# Nanobody mutations against a RyR domain protein

Target, a RyR domain protein: MDTNERRAIFVYEGARLHATYLKCPVVPTPWDEREGDFKEQFVELISNLISGKRKFQDFEEAHDSWVKKYLEMGWRYGEKYDPANRIHPDLVPYEELDPREKVKDEVFLRLVEIAKDCIW

Starting nanobody, numbered sequentially along the chain: QVQLQESGGGLVQAGDSLRLSCTTSGSSFSLYAMGWFRQAPGEEREFGASISSGGSTYYADSVKGRFTISRDNAKNTVYLQMNSLKAEDTAVYYCAALGDFVDFPPLGSLYWGQGTQVTVSS

Backbone model:
Amino acid sequence: MDTNERRAIFVYEGARLHATYLKCPVVPTPWDEREGDFKEQFVELISNLISGKRKFQDFEEAHDSWVKKYLEMGWRYGEKYDPANRIHPDLVPYEELDPREKVKDEVFLRLVEIAKDCIW
Amino acid sequence: QVQLQESGGGLVQAGDSLRLSCTTSGSSFSLYAMGWFRQAPGEEREFGASISSGGSTYYADSVKGRFTISRDNAKNTVYLQMNSLKAEDTAVYYCAALGDFVDFPPLGSLYWGQGTQVTVSS
């Protein structure tokens, strides 16, 4: 298992643990249950964040951009997370977002920095 | 790393039908929401149709009733059946895939194919 994969697993499972602990509306499924193409995409994302090829500075703007993309692709707001039916509880403006979901973004980036510094 | 390949475009007459195909690379096609967008000369790219991983479809008003999106997960392919074509349907048609980072907003990414030209003459 290479360094990039170890770093991605650390970030993913750290974020999942945090979401589980806070009883967030959206809790990722275990890494070992994720599909190969998802894992590959996530490894690439983490690698790009660590190298600086991808940057992430304005959570409100990024969230609202994400909402626009998902609504255009047929996702809709719903209280209970149901990805098979394209229902997501975070499809609201950033100012209306559950505070537990807001803190996930900062925690995620902190996990990326830890992985960069401490995971080989 | 999702690569999308459109095919099936061409020149047709108004009133004709045409079927576009888009094949993805990779084993997780069934997990992507897939869509078709189009861009007419001098216009912004506009949404046409989408299909969820579970098969739910959604259409822009301009194509509703004439276009049908479908997917064949065994072939990693999404289709756009275009009936009753009009001159105003002339555009480059793009296949799109929405990456499965929905557990990690705002990390979702939209991937695009290279496009296929559809020209409808009157």

All structures and effects on binding are computed predictions, not measurements.

## Step 1: S109M

Binder S109 lies in CDR3, with no assignable contacts because the starting design, the first reference, cannot be placed reliably on the target. Methionine leaves predicted affinity essentially unchanged. The placement stays uncertain, and the reference is kept.

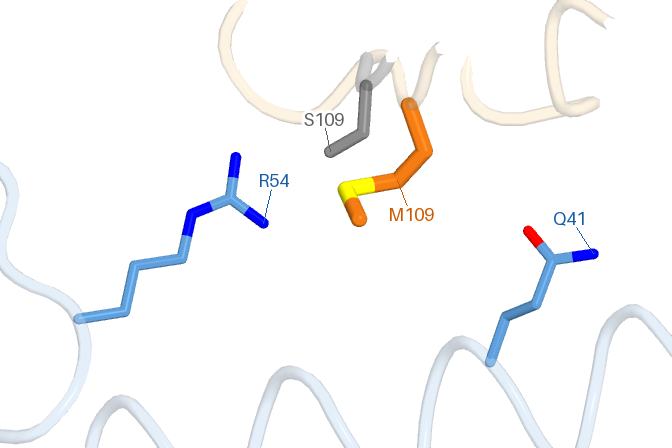
S109M near target Q41 and R54, with the old side chain gray, the new one orange and target residues blue. The close-ups each come from a single predicted structure, whose polar contacts are dashed; the text follows the consensus of the predictions, so the two can differ.

## Step 2: S52Y

Binder S52, in CDR2, likewise has no known partners. Tyrosine is predicted to be harmless but no help. The added ring does not settle the binding mode, so serine stays.

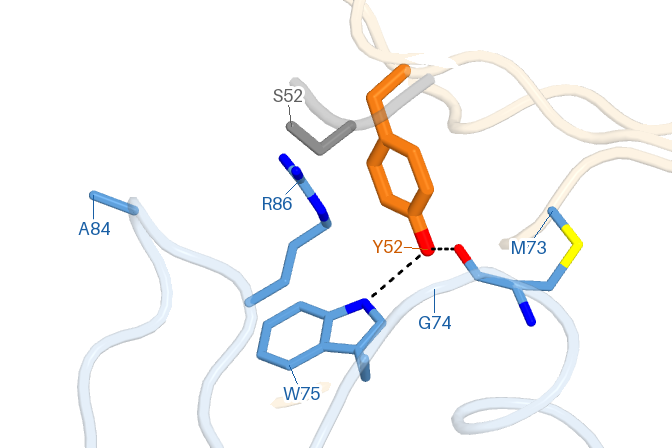
S52Y with target M73, G74, W75 and R86.

## Step 3: V102P

Binder V102 is in CDR3, and its contacts are also undefined. The proline variant comes out ahead in the prediction and becomes the reference. A credible complex now emerges, with P102 against target Y70 and W75 and its backbone hydrogen-bonded to target H88. Proline stacks well on aromatic rings and restricts the backbone, which may hold CDR3 in a shape that fits.

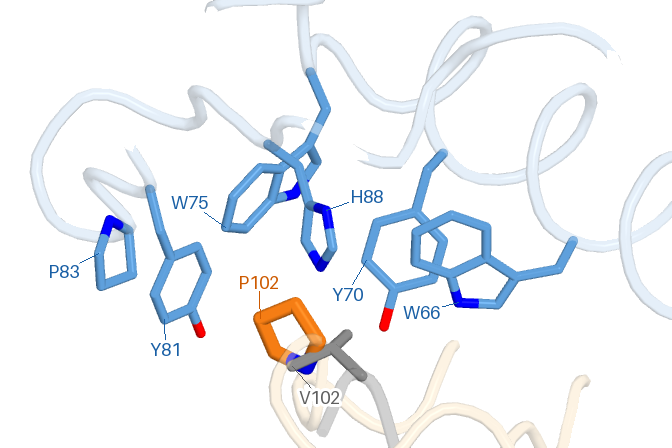
V102P with target Y70, W75, Y81 and H88.

## Step 4: P106I + S109M

In CDR3, binder P106 rests on target F56 and F108, while binder S109 makes no consistent contact. The pair is predicted to be harmful and is dropped. The complex becomes uncertain again. Losing a rigid ring at 106 is a plausible cause, but S109M has been tested alone only in a design that could not be placed, so it is not cleared.

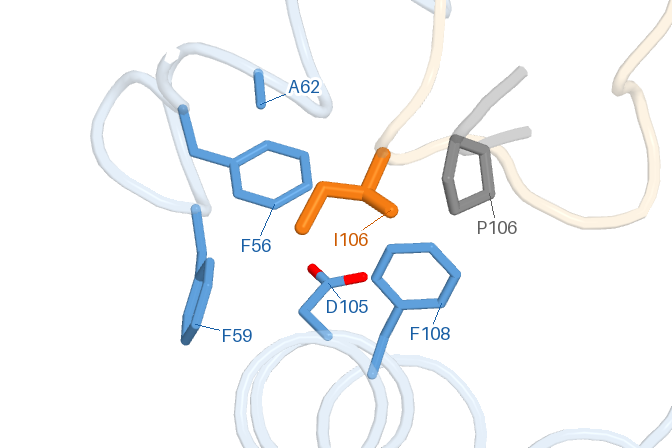
P106I with target F56, A62 and F108.

## Step 5: G108F

Binder G108, in CDR3, only grazes target K69. With phenylalanine, predicted affinity increases, and the mutation is carried forward.

Binder F108 lies against the target's helical S65, W66 and K69, and its backbone hydrogen-bonds to target R54. The ring probably covers surface that glycine leaves bare, including the tryptophan and the lysine's hydrocarbon stem. CDR2 also adjusts: binder S50 shifts its hydrogen bond from the backbone of target M73 to that of E72, and binder S53 and Y58 form new ones.

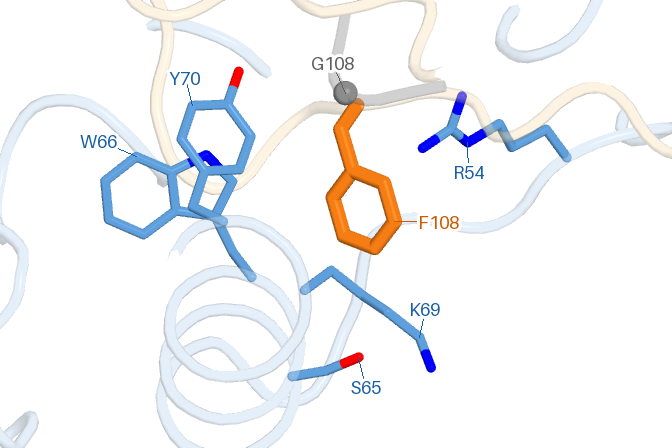
G108F with target R54, S65, W66 and K69.

## Step 6: L98V

Binder L98, near the base of CDR3, contacts target Y70 and M73. The valine variant is predicted to bind more tightly and replaces the reference.

V98 meets target K69 and M73, and binder P102 gains packing and a backbone hydrogen bond with target Y81, although the recent bonds from binder S53 and Y58 disappear. A shorter hydrophobic side chain may let the loop seat more comfortably.

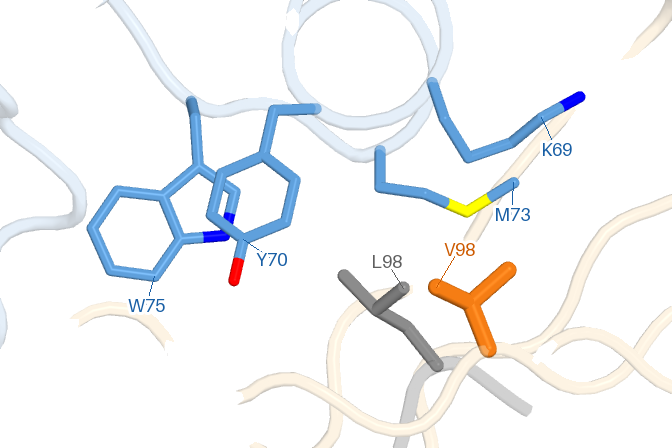
L98V with target K69, Y70 and M73.

## Step 7: L31S + D103E

Binder L31, in CDR1, leans on target D37. Binder D103, in CDR3, forms a salt bridge with target R34, touches P28 and Y81, and hydrogen-bonds to Y81 and the T29 backbone. Together the mutations are predicted to be helpful, and both enter the reference.

S31 stays beside target D37 and adds a hydrogen bond to Q41. E103 keeps the salt bridge and its side-chain bond to Y81 and reaches target V26, but gives up the T29 bond and its own backbone bond to Y81. Binder S28 and Y111 gain hydrogen bonds to target E40 and E44, respectively. Serine plausibly suits this acidic surface better than leucine, and glutamate offers more reach, but neither can be credited separately.

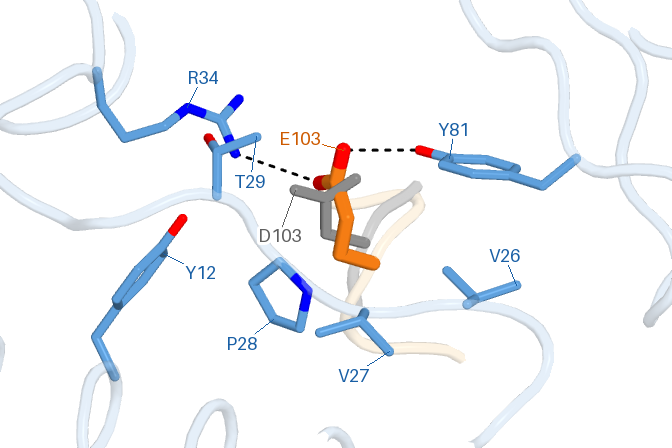
D103E with target V26, P28, R34 and Y81.

## Step 8: P105T

Binder P105, in CDR3, sits against target W66. Threonine lowers predicted affinity sharply and is not retained. T105 contacts target F108 instead, and the backbone of binder E103 gains a hydrogen bond to target K104. This apparently cannot replace proline's fit against tryptophan or its restraint on the loop.

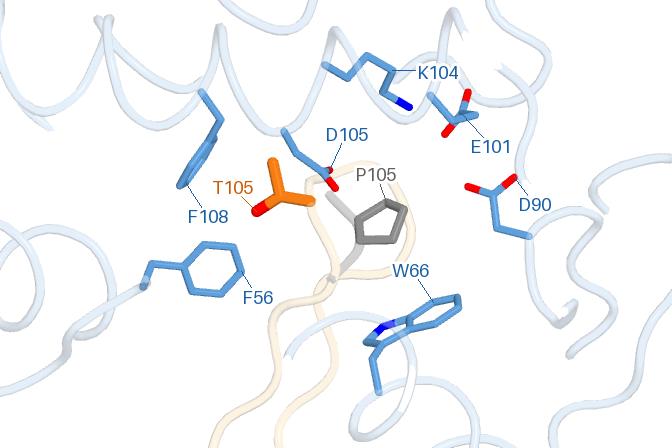
P105T with target W66, K104 and F108.

## Step 9: Y58D

Binder Y58, in CDR2, covers target M73 and G74. The aspartate variant comes out far behind in the prediction, so tyrosine stays. D58 has no lasting partner, and binder A33, F47 and S50 lose contacts with target E72 or M73. A short, charged side chain is probably a poor cover for methionine, and the neighboring contacts may depend on the ring.

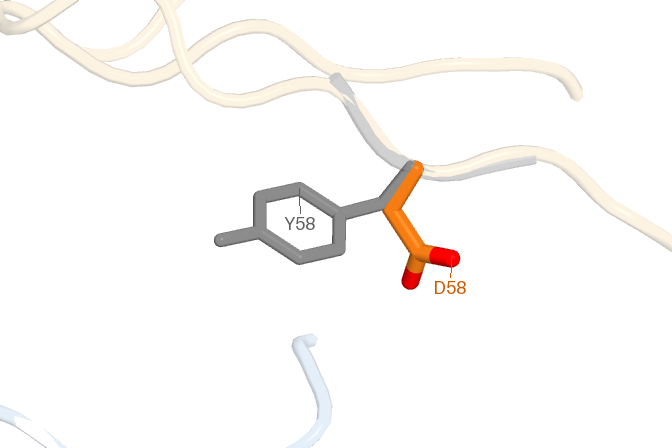
Y58D, with the old binder laid onto the new pose and no target residue close enough to be drawn.

## Step 10: F104L

Binder F104, in CDR3, occupies a hydrophobic pocket formed by target Y12, A15, P28, F42 and F108. Leucine is predicted to be very harmful and is discarded. L104 still touches Y12, P28 and F42 but no longer reaches A15 or F108, and binder E103 gains hydrogen bonds to target T29. The pocket seems to need the size and flat shape of a ring as well as hydrophobicity.

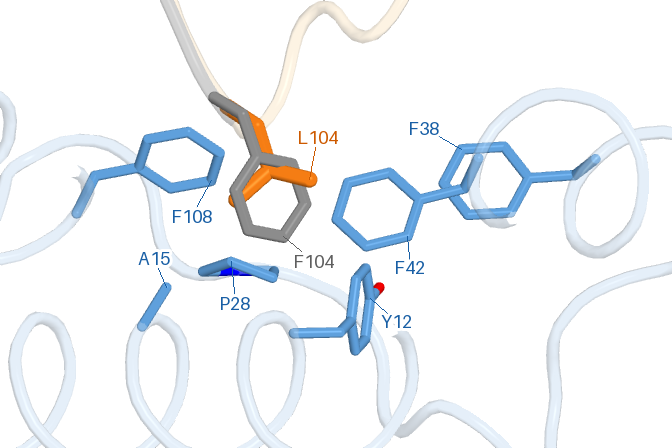
F104L with target Y12, A15, P28, F42 and F108.

## Step 11: P106V

In the current reference, binder P106 nestles among target F56, A62, H63 and W66. The valine variant is predicted to bind much more weakly, and proline is kept. V106 retains F56 but otherwise faces target F59, D105 and F108, while binder S50 loses its bond to the target E72 backbone. As with isoleucine in step 4, a branched hydrophobic residue may fail to reproduce the turn that proline imposes.

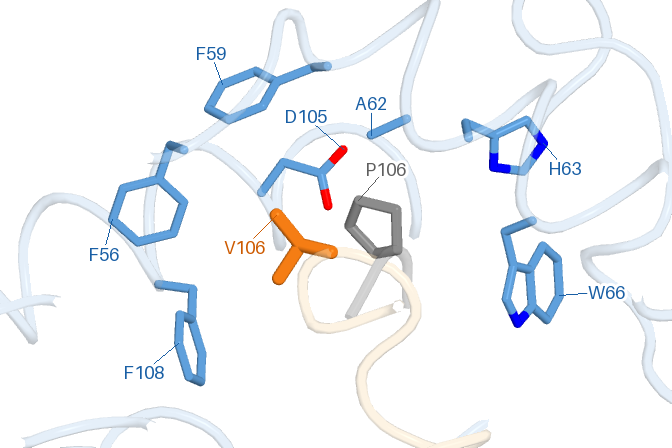
P106V with target F56, F59, A62, H63, W66, D105 and F108.

## Step 12: S27T + S50Y

Binder S27, in CDR1, hydrogen-bonds to target E40. Binder S50, in CDR2, bonds to the target E72 backbone and touches M73. Predicted affinity decreases steeply with the pair, and neither is adopted.

T27 only brushes target E44, and Y50 keeps M73 without the hydrogen bond. Binder S28 also loses its bond to E40. Both sites may favor a small hydroxyl side chain, though either mutation could account for the decline.

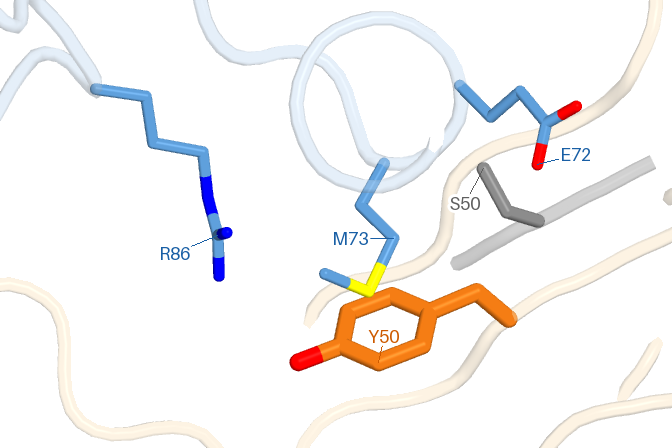
S50Y with target E72, M73 and R86.

## Step 13: G99L + L110F

Binder G99 and L110, both in CDR3, make only slight contact with target Q41 and K69, respectively. This variant falls well behind in the prediction, leaving the reference unchanged.

L99 and F110 engage those same partners more fully, but binder S31, A33 and F37 lose packing against target D37, M73 and E72, respectively. Added bulk at either site may push the surrounding binder surface away.

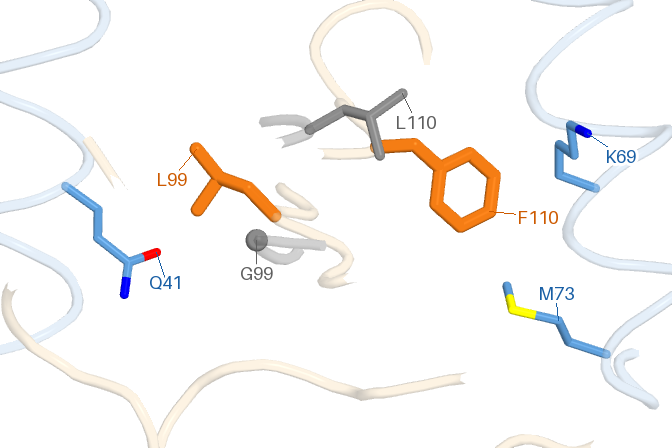
G99L and L110F with target Q41, K69 and M73.

## Step 14: S109A

Binder S109 now lies just within reach of target L45 and R54. Alanine is predicted to be strongly harmful and is set aside. A109 still skims R54, while binder A33, F37 and V98 lose contacts along target K69, E72 and M73. The faint contacts at 109 do not explain so large an effect.

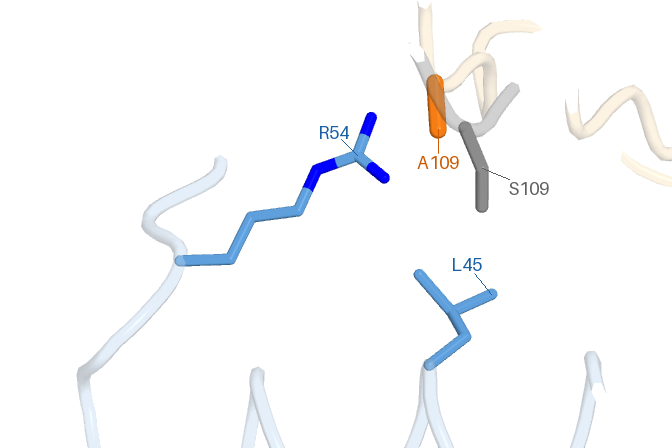
S109A with target L45 and R54.

## Step 15: P106N

Binder P106, held among target F56, A62, H63 and W66, is changed to asparagine. Predicted binding is much weaker, so proline again remains. N106 makes only glancing contact with target R54, F56, D105 and F108. Since polar and hydrophobic replacements alike fare poorly, proline's ring and backbone geometry are probably what matter.

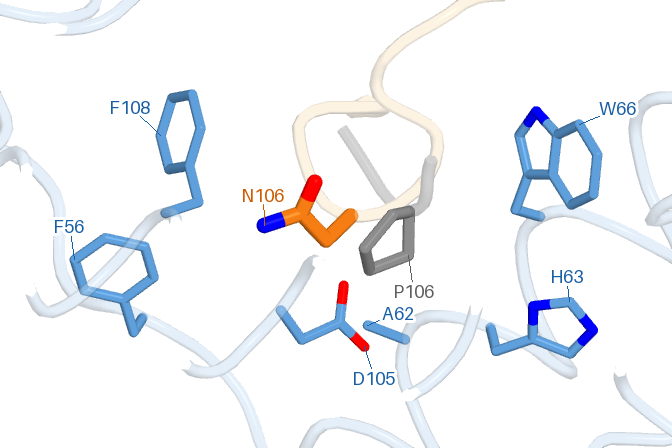
P106N with target F56, A62, H63, W66, D105 and F108.

## Step 16: G99H

Binder G99 has only marginal contact with target Q41. Histidine brings a large decrease in predicted affinity and is not kept. H99 presses on Q41, and binder D100 gains a hydrogen bond to target Y70, but binder S31 loses its bond to Q41, and A33 and F37 again lose packing. The resemblance to step 13 suggests that position 99 has little room for a large side chain.

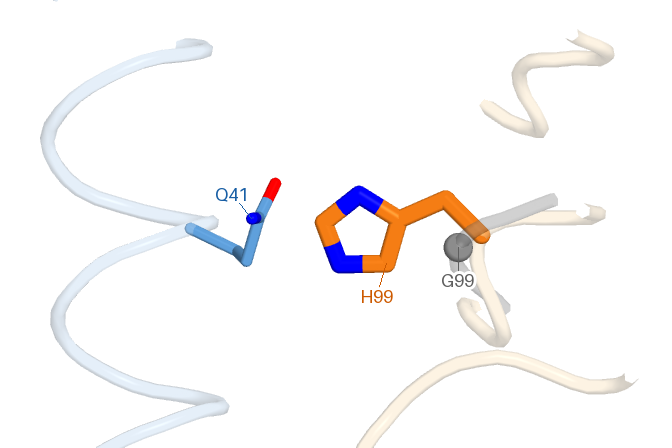
G99H with target Q41.

## Final design

The best design is the reference from step 7, carrying L31S + L98V + V102P + D103E + G108F. It comes out far ahead of the start in the prediction, with a confidently modelled interface.

Final sequence: QVQLQESGGGLVQAGDSLRLSCTTSGSSFSSYAMGWFRQAPGEEREFGASISSGGSTYYADSVKGRFTISRDNAKNTVYLQMNSLKAEDTAVYYCAAVGDFPEFPPLFSLYWGQGTQVTVSS

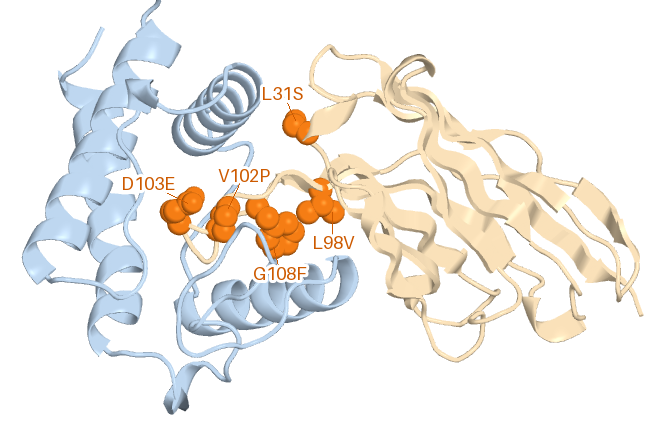
The final complex, with the target pale blue, the binder pale orange and side chains that differ from the start as orange spheres.

## What the target favors

The predictions favor a proline-rich, aromatic CDR3 fitted into a largely hydrophobic surface. Binder P102 belongs against target Y70, W75 and Y81, P105 against W66, and P106 among F56, A62, H63 and W66. Phenylalanine suits binder position 104, in the pocket lined by target Y12, A15 and F42, and position 108, over target W66 and K69. Compact valine is preferred to leucine at binder 98. Binder F101, against target F38, F42 and L45, adds to this core but is untested.

Polar contacts surround it. Binder D100 and E103 pair with target R86 and R34, respectively, and the CDR1 serines at 27, 28 and 31 hydrogen-bond to target E40 or Q41. Binder S50 and aromatic Y58 hold the target's E72 to G74 stretch. Apart from Y58, these preferences rest on modelled contacts or paired mutations.

The predictions argue against replacing the prolines at 105 and 106, shrinking F104, putting aspartate at 58, adding bulk at 99 or trimming S109 to alanine. New local contacts are a poor guide when they come at the expense of existing ones, especially those around target E72 and M73.